The starting design is a nanobody that sits against a mostly helical patch of a DUF2383 domain-containing protein from Pseudoalteromonas. All structures and binding effects described here come from computer prediction, not from experiments.

Target sequence: MQRSEKITDIIKVLKGGIDFYSDAKDNIDSNDVRTVFQNMIDEKHKAVTDLQPFAIEEQGEIETGSDTLVDVRKTYTKVMSAIKSNEEHTYIKHLEEVEDKVLEEFDDALEESQPPQCAQVLSQLRERMQICHDKMKALQEATS

Starting nanobody: EVQLVESGGGLVQAGGSLRLSCVASGITVSKAPLAWYRQPPGNERDWVATILDRGVHYADSVKGRFTVSRDNAKNTLYLQMNSLEPEDTATYYCWDIPNNIWGQGTLVTVSS

Numbering runs sequentially along each chain, not by an antibody scheme. The binder's CDR1 and CDR2 meet the target around Asp32, while CDR3 lies across the target's Thr35 and the helix carrying Lys135. Further along that helix, the target's Ala142 rests against the binder's Trp47, Thr50 and His57. Each round alters the best design so far, called the template.

What happens if P98I replaces the proline in CDR3? Predicted affinity rises. Pro98 lies against the target's Thr35, and its backbone hydrogen-bonds to Asn39 and Lys135. Ile98 gives up the Asn39 bond but keeps the other contacts and also reaches the target's Val36, while the binder's Leu52 settles against the target's Leu139. The added nonpolar contact probably outweighs the lost bond. Ile98 joins the template.

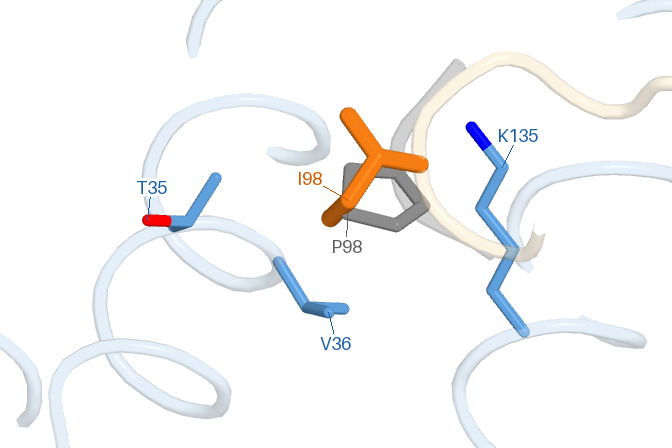
P98I is shown with the old side chain in gray, the new one in orange, and the target's Thr35, Val36 and Lys135 in blue. In every panel, a dashed line is a polar contact in that particular model; the description keeps to bonds found in a majority of the models.

How does the design respond to R54A in CDR2? Predicted affinity falls. Arg54 forms a salt bridge with the target's Glu88, whereas alanine makes no lasting contact. The substitution seems to remove an interaction without offering anything in return, and the template keeps its arginine.

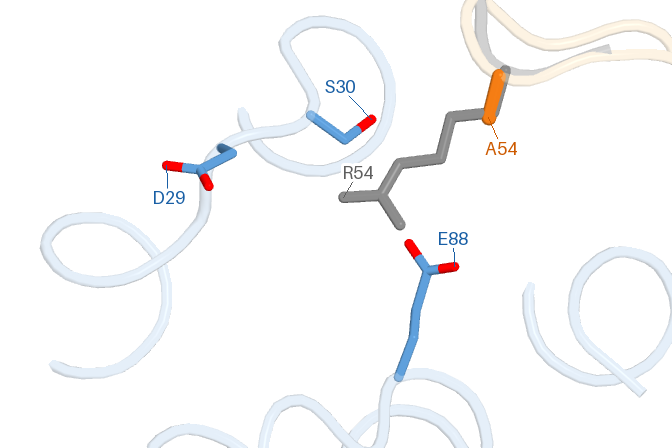
R54A is shown with the target's Asp29, Ser30 and Glu88.

What comes of pairing D53N in CDR2 with N100F in CDR3? Predicted affinity falls sharply, and the binder can no longer be placed reliably. In the template, Asp53 hydrogen-bonds to the target's Ser30 and to the backbone of Asn31 and Asp32, while Asn100 rests on the target's Ile131. Losing the carboxylate could weaken that network, or phenylalanine could be too bulky, but the two effects cannot be separated. Neither substitution is kept.

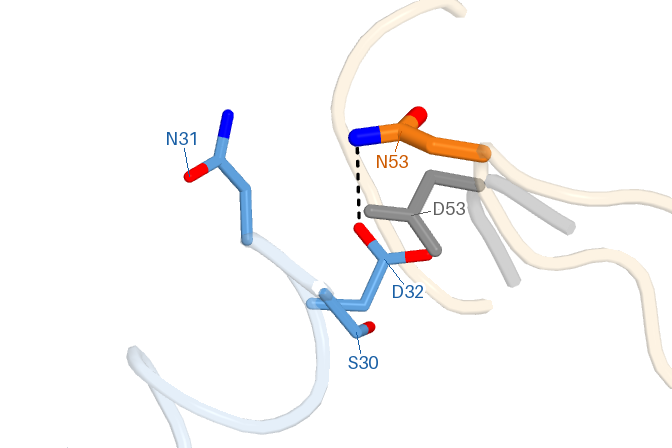
D53N is shown with the target's Ser30, Asn31 and Asp32.

Suppose D53R and I98K add two positive charges: what follows? A large fall in predicted affinity, with no dependable binding arrangement. Arginine replaces the short hydrogen-bond acceptor at position 53, and lysine puts a charge where Ile98 meets the target's Thr35 and Val36, near Lys135. Either could be disruptive, and the template stands.

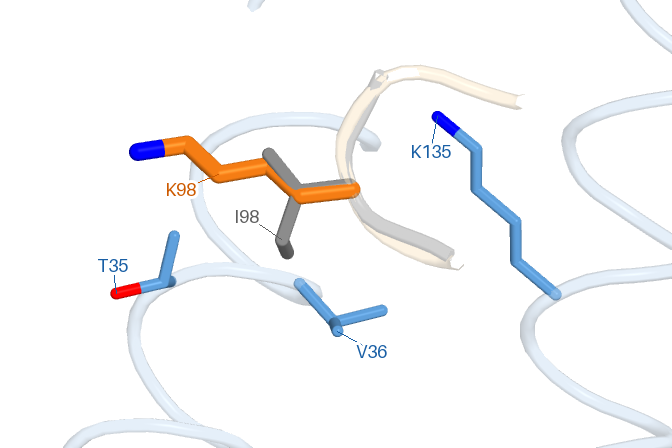
I98K, overlaid on the earlier design's pose, is shown with the target's Thr35, Val36 and Lys135.

What does N100D do on its own? Predicted affinity falls. Asp100 touches the target's Ile131 just as the asparagine does, but the binder's Leu52 loses contact with the target's Leu139. A charge may be costly beside a nonpolar side chain, even with the target's Lys135 nearby. Asn100 stays.

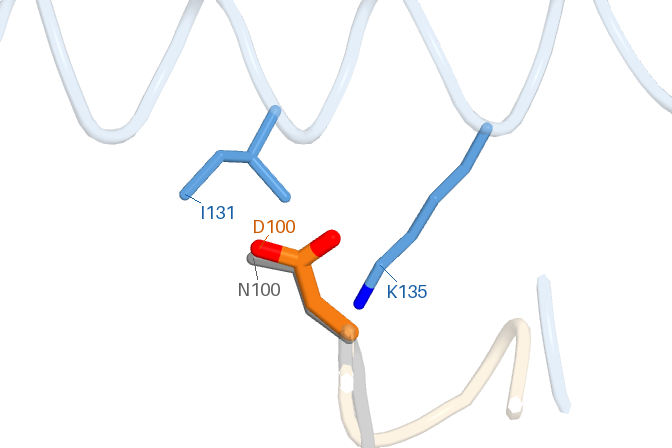
N100D is shown with the target's Ile131 and Lys135.

How do K31N and P33L fare together in CDR1? Predicted affinity rises. Lys31 only grazes the target's Asp32, and Asn31 has no persistent partner. Leu33 lies against that same aspartate, as the proline does, and the binder's Leu52 eases away from the target's Leu139. These contacts do not explain the gain, and neither substitution can claim it alone. Both enter the template.

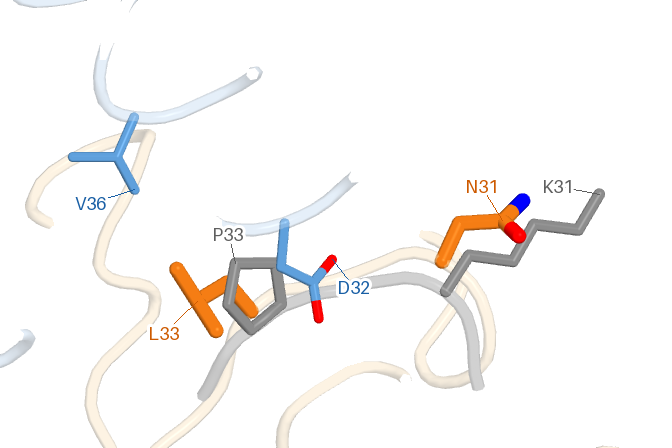
P33L and K31N are shown with the target's Asp32 and Val36.

What is the effect of L52I, which swaps one isomer for another in CDR2? Predicted affinity falls. Leu52 brushes the target's Asp32, Leu139, Ala142 and Thr143, but isoleucine retains only the light touch on Asp32. Branching closer to the backbone probably suits this space less well, so the template keeps leucine.

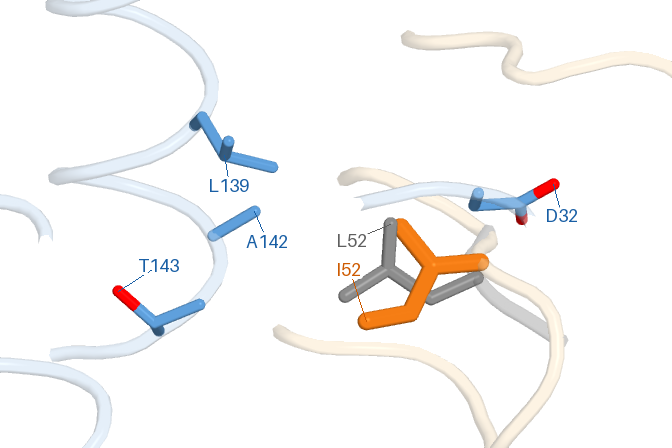
L52I is shown with the target's Asp32, Leu139, Ala142 and Thr143.

Where does combining R54T with I97K lead? Predicted affinity falls steeply, and the model finds no convincing complex. Threonine cannot make the salt bridge between the binder's Arg54 and the target's Glu88. Ile97 lies against the target's Lys135, so a lysine there might repel it. The blame cannot be divided, and both substitutions are dropped.

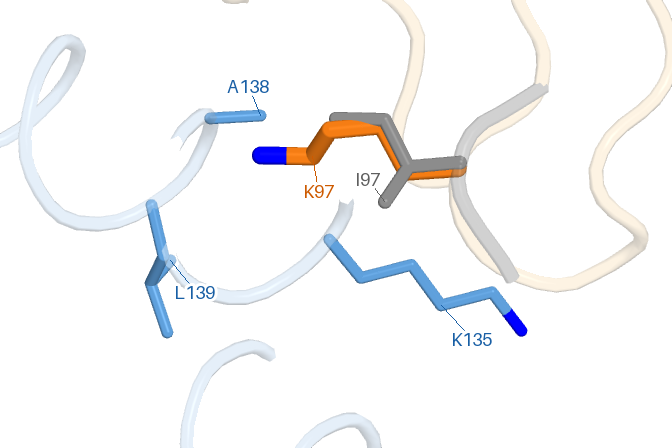
I97K, overlaid on the earlier design's pose, is shown with the target's Lys135, Ala138 and Leu139.

What happens when L33F brings an aromatic ring into CDR1? There is a large fall in predicted affinity, and the binder's position becomes uncertain. Leu33 sits against the target's Asp32, where a broad, rigid ring plausibly lacks room. Leucine remains in the template.

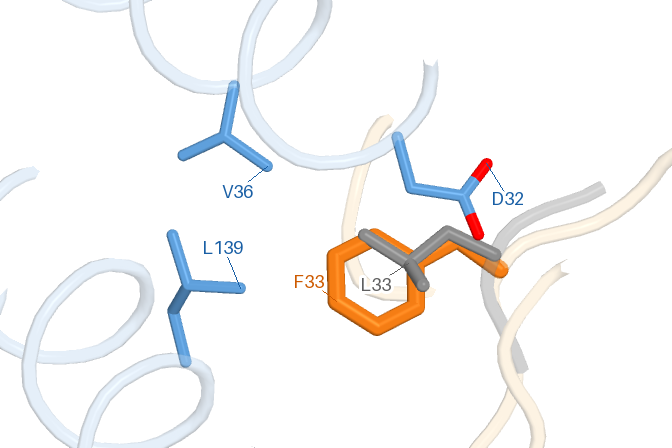
L33F is shown with the target's Asp32, Val36 and Leu139.

How does R54P compare with the template? Predicted affinity holds about level. The salt bridge to the target's Glu88 disappears, as do the hydrogen bonds from the binder's Asp53 to the target's Ser30 and the backbone of Asn31 and Asp32. The binder's Leu52, however, now presses on Asp32. Proline may reshape the loop in a way that offsets the losses, but the template is unchanged.

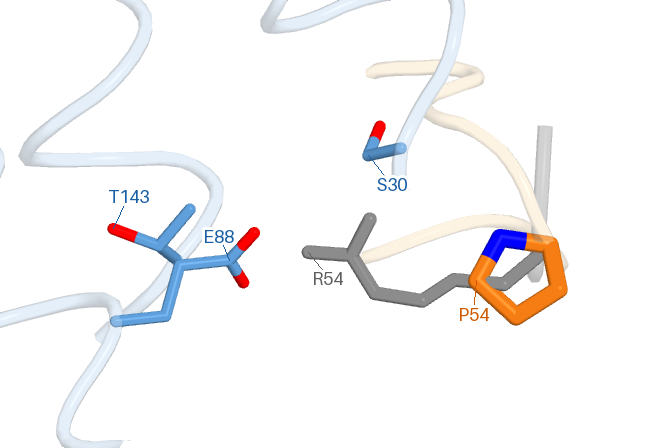
R54P is shown with the target's Ser30, Glu88 and Thr143.

And what if R54G removes that side chain altogether? Predicted affinity rises markedly. Gly54 has no stable contact with the target, but the binder's Leu52 closes onto the target's Asp32. The binder's Asp53 keeps its hydrogen bonds and fits against the target's Ser30, although it also approaches the like-charged Glu88. Alanine, proline and glycine all forfeit the salt bridge yet fare differently, which suggests that backbone shape matters here. Glycine may allow a turn that seats its neighbours better, and it joins the template.

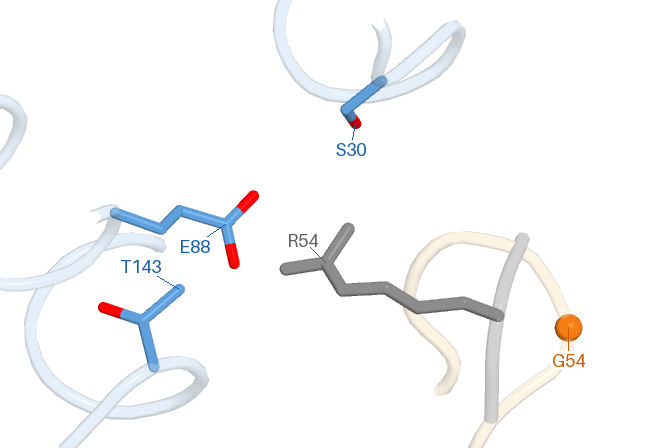
R54G is shown with the target's Ser30, Glu88 and Thr143.

With the binder's Asp53 close to the target's Asp32 and Glu88, what does D53R achieve alone? Predicted affinity falls sharply. Arg53 does form a salt bridge with Asp32, and the backbone of the binder's Ile97 gains a hydrogen bond to the target's Lys135. But position 53 loses its hydrogen bonds to Ser30 and the Asp32 backbone. Elsewhere, the binder's Tyr37 loses its hydrogen bond to the target's Glu141, and its Trp47 and Trp95 leave the target's Ala142 and Ala138, respectively. The long side chain appears to shift the whole binder, so Asp53 stays.

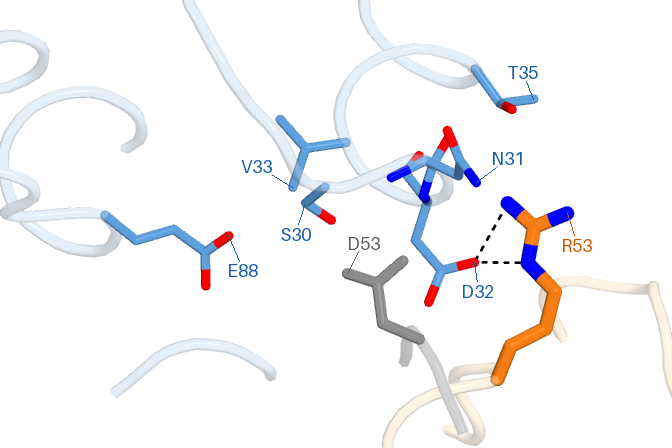
D53R is shown with the target's Ser30, Asn31, Asp32, Val33, Thr35 and Glu88.

What about D53K, with a slimmer positive side chain? Again the fall in predicted affinity is large, this time without a trustworthy placement. Lysine cannot accept hydrogen bonds from the target's Ser30 and nearby backbone as aspartate can, and that fit seems to count for more than pairing opposite charges. The template stands.

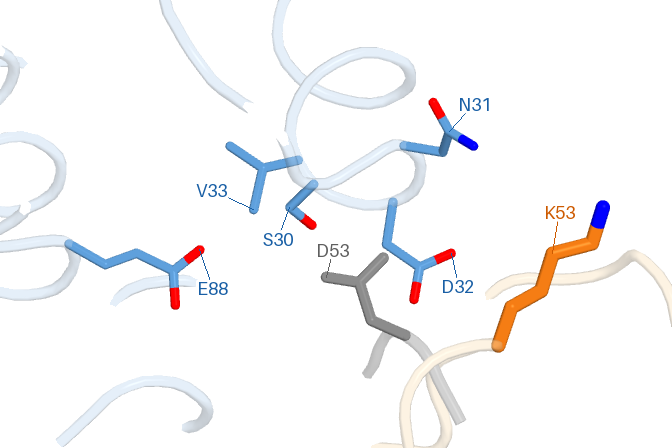
D53K is shown with the target's Ser30, Asn31, Asp32, Val33 and Glu88.

How does D53E, which keeps the negative charge, fare alongside I97T? Predicted affinity falls a long way, and no clear binding mode emerges. Glutamate's extra carbon could misplace the carboxylate beside the target's Ser30, while threonine offers less nonpolar surface to the target's Lys135. Either or both may be responsible, and neither is kept.

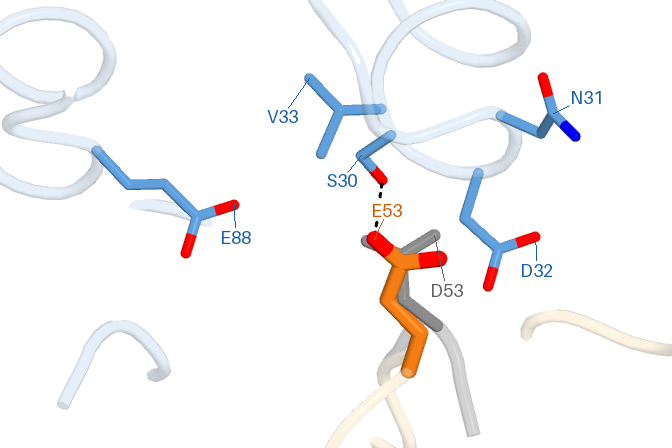
D53E is shown with the target's Ser30, Asn31, Asp32, Val33 and Glu88.

What results when L33A and T50S shrink two side chains at once? Predicted affinity falls heavily, with the docking left unresolved. In the template, Leu33 touches the target's Asp32 and Thr50 its Ala142. Trimming both may leave gaps, though their separate costs are unknown. Both substitutions are dropped.

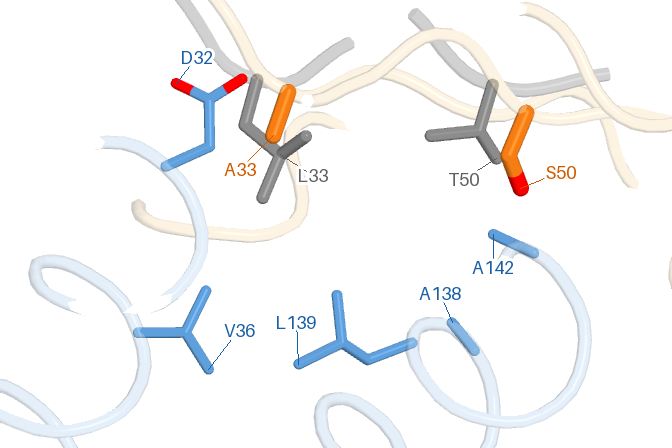
T50S and L33A are shown with the target's Asp32, Val36, Ala138, Leu139 and Ala142.

The best design overall therefore carries K31N, P33L, R54G and P98I. Its interface is modelled with confidence, and its predicted affinity is far above that of the start.

Final nanobody: EVQLVESGGGLVQAGGSLRLSCVASGITVSNALLAWYRQPPGNERDWVATILDGGVHYADSVKGRFTVSRDNAKNTLYLQMNSLEPEDTATYYCWDIINNIWGQGTLVTVSS

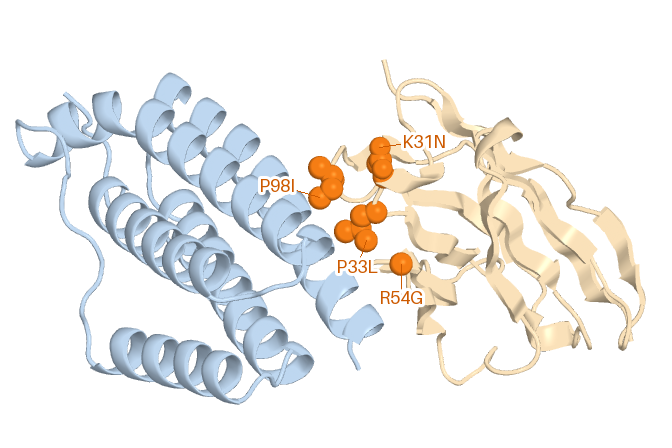
The final complex shows the target in pale blue, the binder in pale orange, and side chains that differ from the start as orange spheres.

What does this target want from a binder? Around its Ser30, Asn31 and Asp32, the predictions favor a short hydrogen-bonding aspartate at binder position 53, flanked by leucine at 52 and glycine at 54. They also favor leucine at 33, adopted together with asparagine at 31, and isoleucine at 98 against the target's Thr35 and Val36.

Along the helix from the target's Ile131 to Ala142, the favored design uses uncharged side chains: Asn100, Ile97, Trp95, Trp47 and Thr50, with hydrogen bonds from Tyr37 and His57. Several of these are never varied alone, so their individual worth is uncertain.

The predictions disfavor positive charge at binder position 53 despite its acidic surroundings, as well as phenylalanine at 33, isoleucine at 52, alanine at 54 and aspartate at 100. On this surface, they tend to reward close fit and backbone hydrogen bonds over salt bridges.